User: The target is a DUF4286 family protein from Emticicia.

Target sequence: MLIFNITFNVESRISEQWIKWMKTNFIPVALETKLPKDIKVMRLLNEKENEDKTYAFQFHFKNMEDFMQFEMQHRERISDRYQMLFRGKLVEFTTLLQEV

Starting nanobody, numbered sequentially: DVQLVESGGGLVQPGGSLRLSCAASGFTSSIIVMGWFRQAPGKEREFIGAIKVSDGKTFYAVSVKGRFTISRDNSKNTLYLQMNSLRPEDTAVYYCAALVYDAAIRQLIFYWGQGTLVTVSS

Computed backbone of the complex, before any changes:
Amino acid sequence: MLIFNITFNVESRISEQWIKWMKTNFIPVALETKLPKDIKVMRLLNEKENEDKTYAFQFHFKNMEDFMQFEMQHRERISDRYQMLFRGKLVEFTTLLQEV
Amino acid sequence: DVQLVESGGGLVQPGGSLRLSCAASGFTSSIIVMGWFRQAPGKEREFIGAIKVSDGKTFYAVSVKGRFTISRDNSKNTLYLQMNSLRPEDTAVYYCAALVYDAAIRQLIFYWGQGTLVTVSS
């Protein structure tokens, strides 16, 4: 099993609006591809006061094939929407994890 | 800069074999996975298989498992696809791909080759 993790660092002022949008618009579209089996959304709790908020979106893939297809065929299209809407107010980082 | 160049495509009869190569150059960041995709006319791009660079573990689509073999020559930074028992439905443009971690922006990025045509026909 693979986890594709996107870590978002989001301006505090818009973080509630952004997470609502992501859950309503981003997550359903990503799941509609039928490639990720689940998407877990986590928030970082040990942050310093008055800092931006950090969220992890963990995409669970059965295997490398499903991840490669998602990344190649869908991710840019799906991600462009939030990147355009929240331009300059978030930063993202990606990692790929394998169950050991 | 970054280049993936496929070679070895051509015309082959059903039941035949063909070996594709993909030369990778210009990569300054770590390549995590290299793989092959194909696209037949009028169809979506299809995953064929991949090799994890760190340990050499290979992964294959069900449609090609047992017929196709992926290998990599670390010294030449070249990916290979050995295709055996070829069928007319294997006719497609075959693309090499590399998944790279770009440490400067801390993101995974895919790079694609230009493709090489494989035609399986009598």

Model: All structures and outcomes here are computed predictions, untested by experiment.

User: Could F59L give the binder a tighter hold on the target?

Model: No, the predicted hold is far looser. F59 in CDR2 rests against target M64, and with leucine no reliable binding arrangement emerges. The aromatic ring may be needed here.

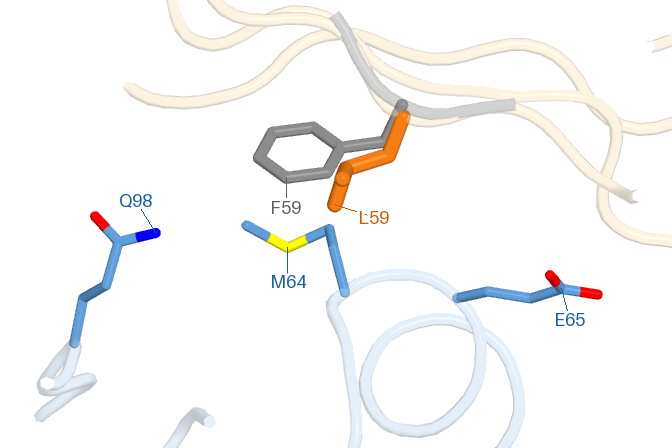
F59L overlaid on the earlier pose, with the old side chain gray, the new one orange, and target M64, E65 and Q98 blue. Here and below, any dashes link polar atoms that lie close in one sampled model; the text goes by what most predictions agree on, which may be fewer bonds.

User: What's the binding verdict on R106L?

Model: Unfavorable: weaker predicted binding. Either residue at this CDR3 position touches target F93 and forms a backbone hydrogen bond with T94, so the contacts don't explain the loss.

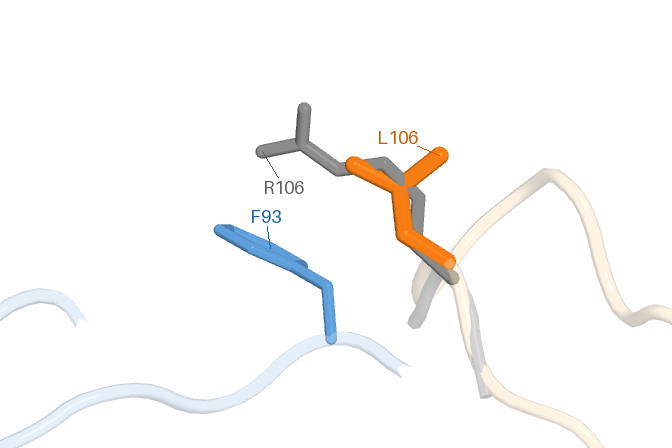
R106L beside target F93.

User: Is V33I+Q107K a gain or a loss for binding?

Model: A predicted gain, and this mutant becomes the working design. In CDR1, isoleucine keeps valine's contacts with target M64 and M68, perhaps fitting these methionines more snugly. In CDR3, lysine replaces a hydrogen bond to target E92's backbone with a salt bridge to its acidic side chain. Neither change can be credited alone.

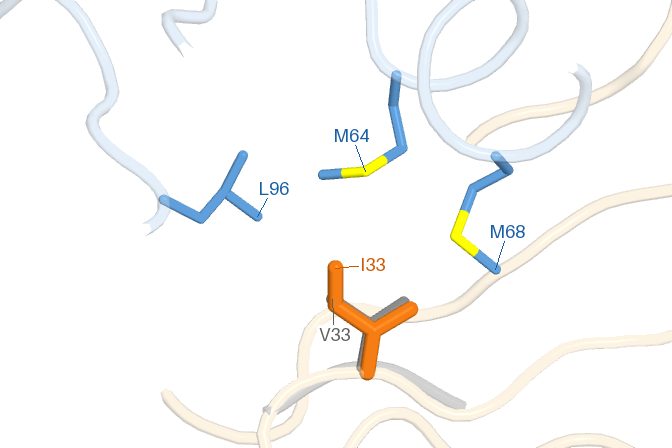
V33I with target M64, M68 and L96.

User: Does I33V+K107N undermine what the working design does well?

Model: Yes, it severely undermines predicted binding. V33 loses touch with target M68, while N107 trades the salt bridge for hydrogen bonds to target T94 and the E92 backbone. Lost packing, lost charge or both could be responsible.

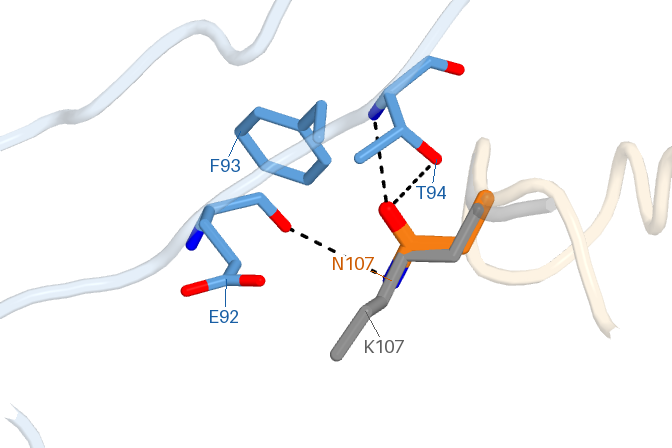
K107N with target E92, F93 and T94.

User: Would you expect R106G+K107Q to help the binder engage?

Model: No, it is expected to hinder engagement. Glycine keeps the backbone bond to target T94 but has no side chain to lay against F93. Glutamine gives up the salt bridge to target E92, bonding to its backbone instead.

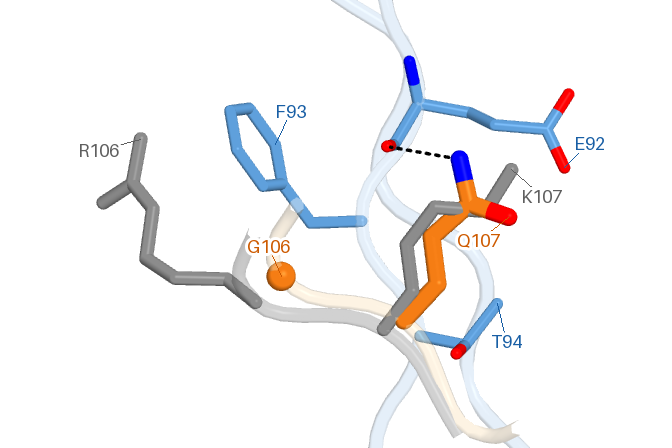
R106G+K107Q with target E92, F93 and T94.

User: Could I33Q+R106G tighten the hold?

Model: No, the modelled hold is much looser, and the binder cannot be placed with confidence. A polar amide replaces the hydrocarbon that meets target M64 and M68, and the side chain against target F93 disappears, plausibly weakening two patches together.

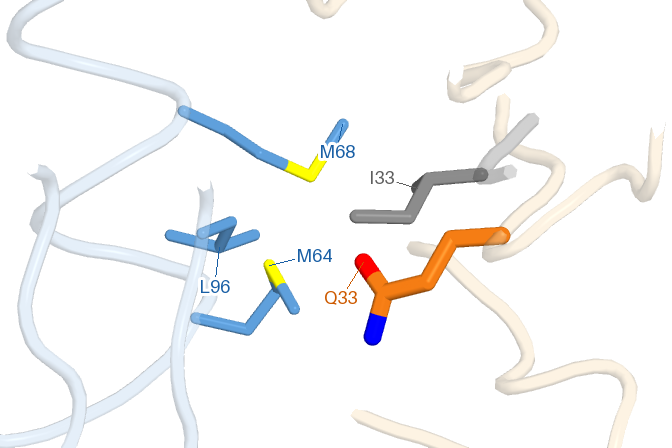
I33Q with target M64, M68 and L96.

User: What's the verdict on Y101L+L108H?

Model: Indifferent: predicted binding is similar, so the working design stays. In CDR3, L101 loses tyrosine's faint contact with target T94. H108 keeps leucine's contacts with target F4, T95 and L96 and its backbone bond to T94, adding hydrogen bonds to T94 and R75. Binder K52 also reaches target M64. The changes may be harmless or may cancel out.

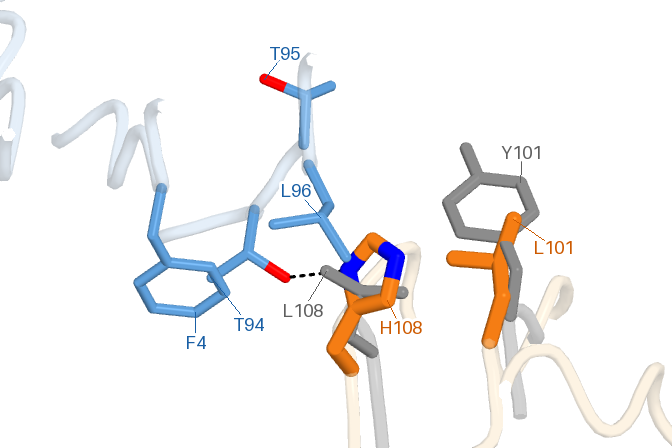
Y101L+L108H with target F4, T94, T95 and L96.

User: Is K52N+R106L a gain or a loss?

Model: A loss, by prediction. K52 in CDR2 hydrogen-bonds to target Q98, which the shorter asparagine scarcely reaches. L106 retains the contacts with target F93 and T94, but R106L is unfavorable alone, so K52N's share is uncertain.

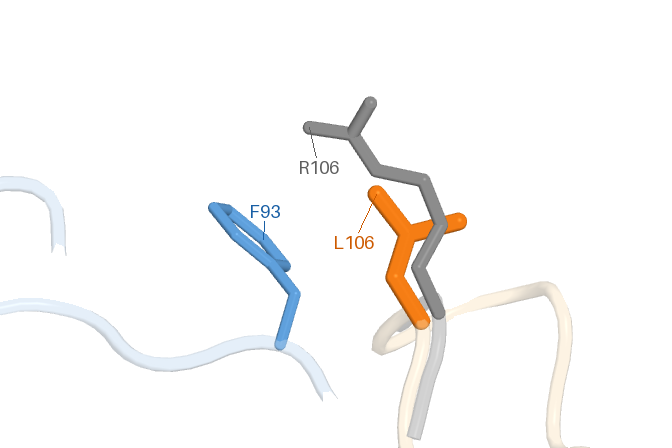
R106L next to target F93.

User: Does Y101R undermine the working design?

Model: Yes, computed binding falls sharply, although binder E44 gains a hydrogen bond to target Q73. Arginine loses the glancing contact with target T94, but so does leucine in the tolerated Y101L+L108H mutant. The contacts leave this drop unexplained.

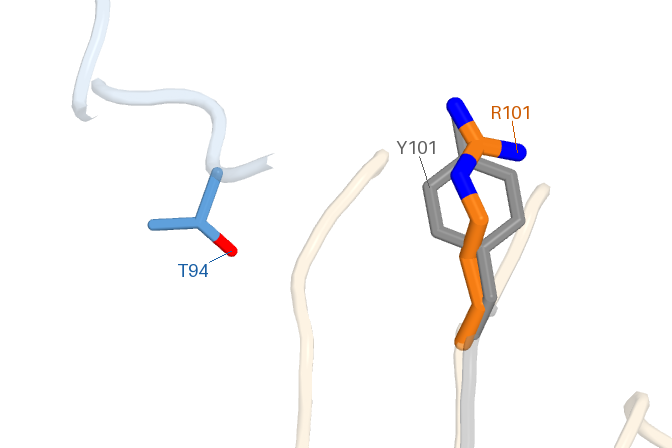
Y101R with target T94.

User: Should R106Y help engagement?

Model: No, it is predicted to hinder it. Tyrosine, like leucine, preserves the contacts with target F93 and T94. Arginine's charge may matter, though no contact demonstrates that.

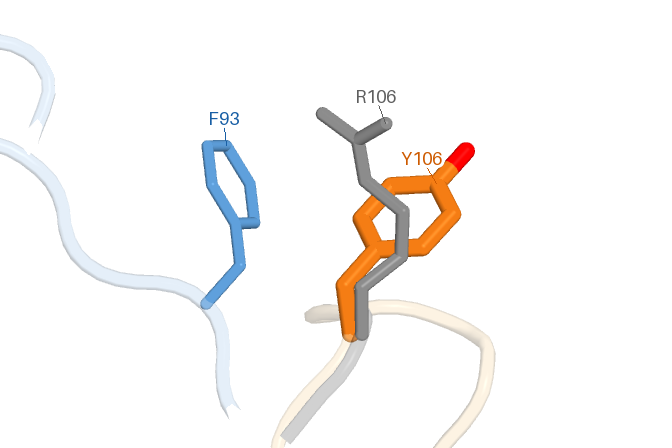
R106Y beside target F93.

User: Could F59R give a tighter hold?

Model: No, a far looser one is predicted, and the binder sits differently. Instead of meeting target M64, residue 59 lies against M72, R75 and E76, forming a salt bridge with E71 and a hydrogen bond to its backbone, close to R75's like charge. A charged side chain probably suits the original methionine patch poorly.

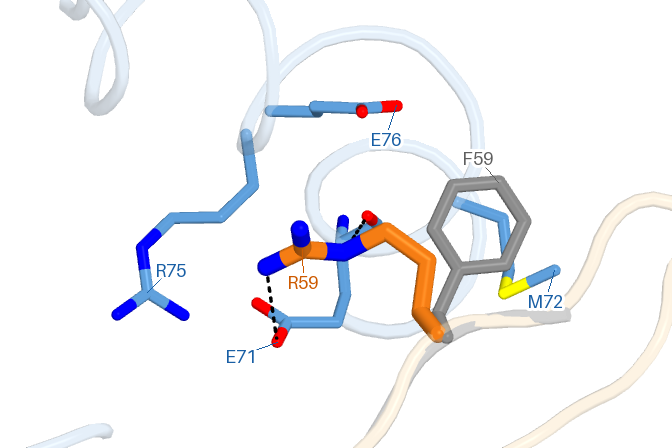
F59R with the old binder overlaid on the new pose, showing target E71, M72, R75 and E76.

User: What's the binding verdict on F59Y?

Model: Favorable: stronger predicted binding, so it joins the working design. Tyrosine keeps a ring against target M64 and adds a hydrogen bond to Q98, while framework E44 gains one to target Q73. The hydroxyl seems to add a polar link without sacrificing aromatic packing.

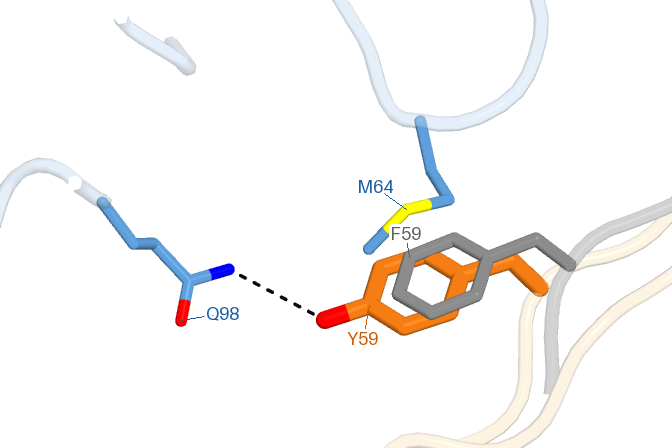
F59Y with target M64 and Q98.

User: Is F110R a gain or a loss?

Model: A modelled gain, and it is carried forward. F110 in CDR3 lies against target M68, E71 and M72. Arginine leaves M68, keeps the other two and forms salt bridges with target E71 and E76, apparently outweighing repulsion from nearby R75. In the binder's framework, F37 now touches target Q69, and E44 switches its hydrogen bonding from target Q73 to Q69 and H74.

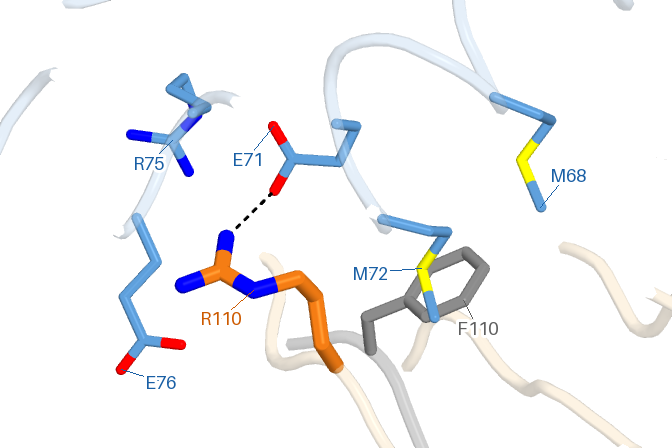
F110R with target M68, E71, M72, R75 and E76.

User: Does R106Q+R110V undermine that working design?

Model: Yes, predicted binding suffers greatly. Q106 keeps the contacts with target F93 and T94, but the short, neutral V110 touches only target E71. Both of R110's salt bridges vanish, as do the new framework contacts. That is a plausible cause, though R106Q may contribute.

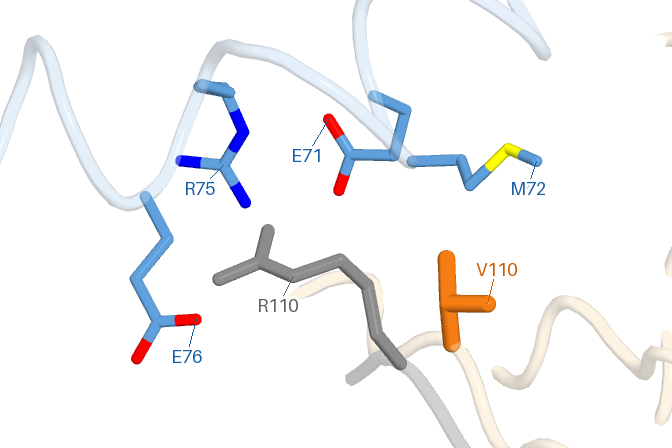
R110V with target E71, M72, R75 and E76.

User: Would you expect I33G to help?

Model: No, I expect it to hinder engagement badly. Isoleucine nestles against target M64 and M68, whereas glycine only grazes M68, probably leaving a gap in the hydrophobic patch. Binder E44 also loses its bonds to target Q69 and H74.

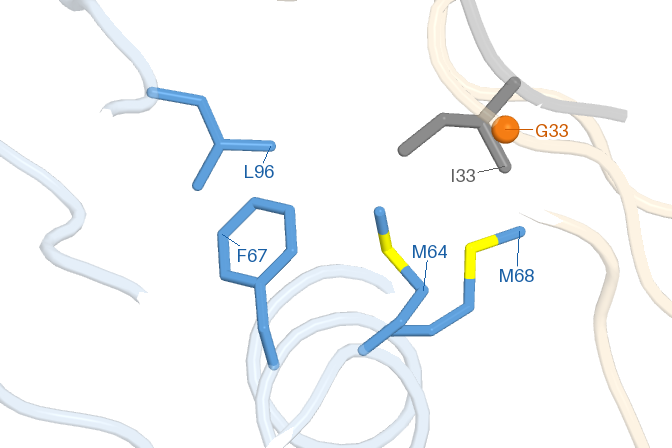
I33G with target M64, F67, M68 and L96.

User: Could R110Y strengthen the hold?

Model: No, the computed hold is much weaker. Tyrosine touches target M72 and hydrogen-bonds to E76 but forms neither salt bridge, and binder E44 again loses its bonds. A neutral donor seems a poor substitute for positive charge beside these target glutamates.

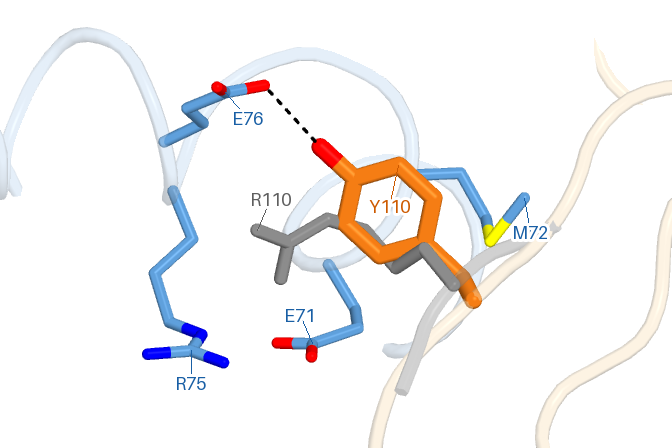
R110Y with target E71, M72, R75 and E76.

User: What's the verdict on I33V+L99Y?

Model: Very unfavorable: far weaker predicted binding. V33 still meets target M64 and M68. In CDR3, L99 touches target F67 and E71, while tyrosine keeps E71 but trades F67 for M68 and M72. Binder F37 and E44 lose their contacts with target Q69. The larger ring may shift the fit, but its effect isn't separated from valine's.

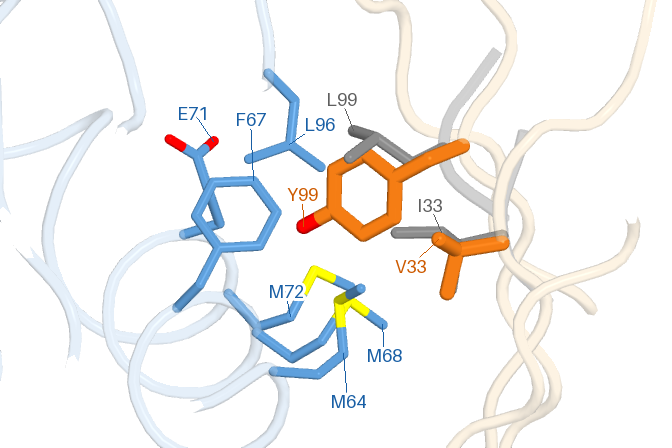
I33V+L99Y with target M64, F67, M68, E71, M72 and L96.

User: Is I105T+R110F a gain or a loss?

Model: A large predicted loss. CDR3 residue 105 only brushes target E92 and F93 either way. F110 regains target M68 but gives up the salt bridges to E71 and E76, which seems the likelier cause, although I105T is not assessed alone.

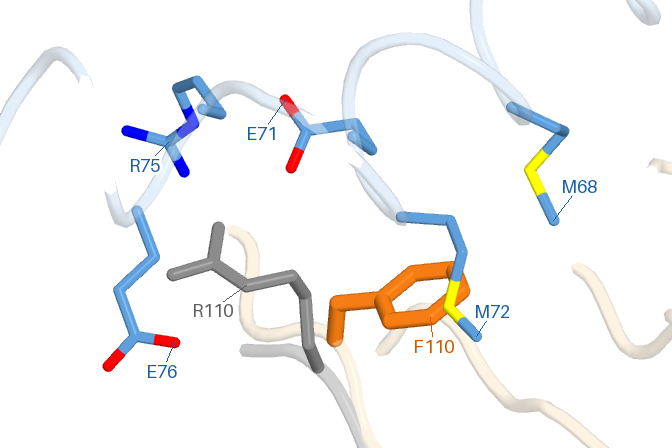
R110F with target M68, E71, M72, R75 and E76.

User: Which design is best overall?

Model: The one carrying V33I+F59Y+Q107K+F110R, with a confidently modelled interface and far better predicted binding than the start.

Its sequence: DVQLVESGGGLVQPGGSLRLSCAASGFTSSIIIMGWFRQAPGKEREFIGAIKVSDGKTYYAVSVKGRFTISRDNSKNTLYLQMNSLRPEDTAVYYCAALVYDAAIRKLIRYWGQGTLVTVSS

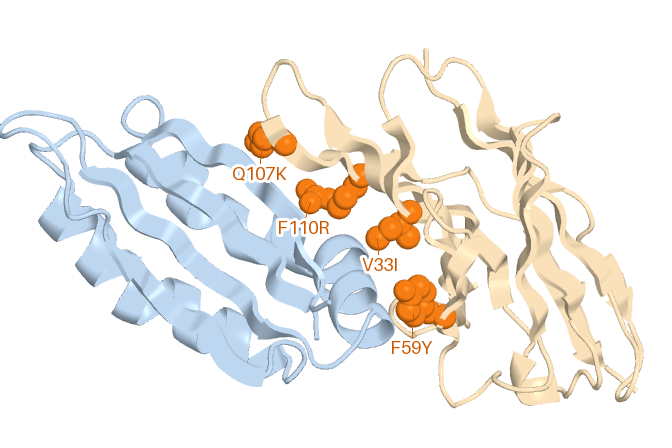
The final complex, with the target pale blue, the binder pale orange and side chains that differ from the start as orange spheres.

User: What does this target want from a binder?

Model: The predictions favor hydrophobic cover for the methionines in the target's helical region, combined with positive charges at its glutamates. Binder I33 covers target M64 and M68, and Y59 offers M64 a ring while joining binder K52 in hydrogen-bonding to target Q98. Binder L99 meets target F67, and framework F37, F47 and W112 together cover target M68 and M72.

For charge, they favor binder R110 between target E71 and E76, and binder K107 at target E92, though the lysine is only assessed alongside other changes. Binder residues 106 and 108 make backbone bonds to the target's strand at T94. Arginine is preferred at 106, while 108 appears to accept leucine or histidine.

In the binder, the predictions argue against glycine at 33, leucine or arginine at 59, arginine at 101 and neutral replacements at 106 or 110. Glutamine at 33 and tyrosine at 99 are also suspect, on the evidence of paired changes only.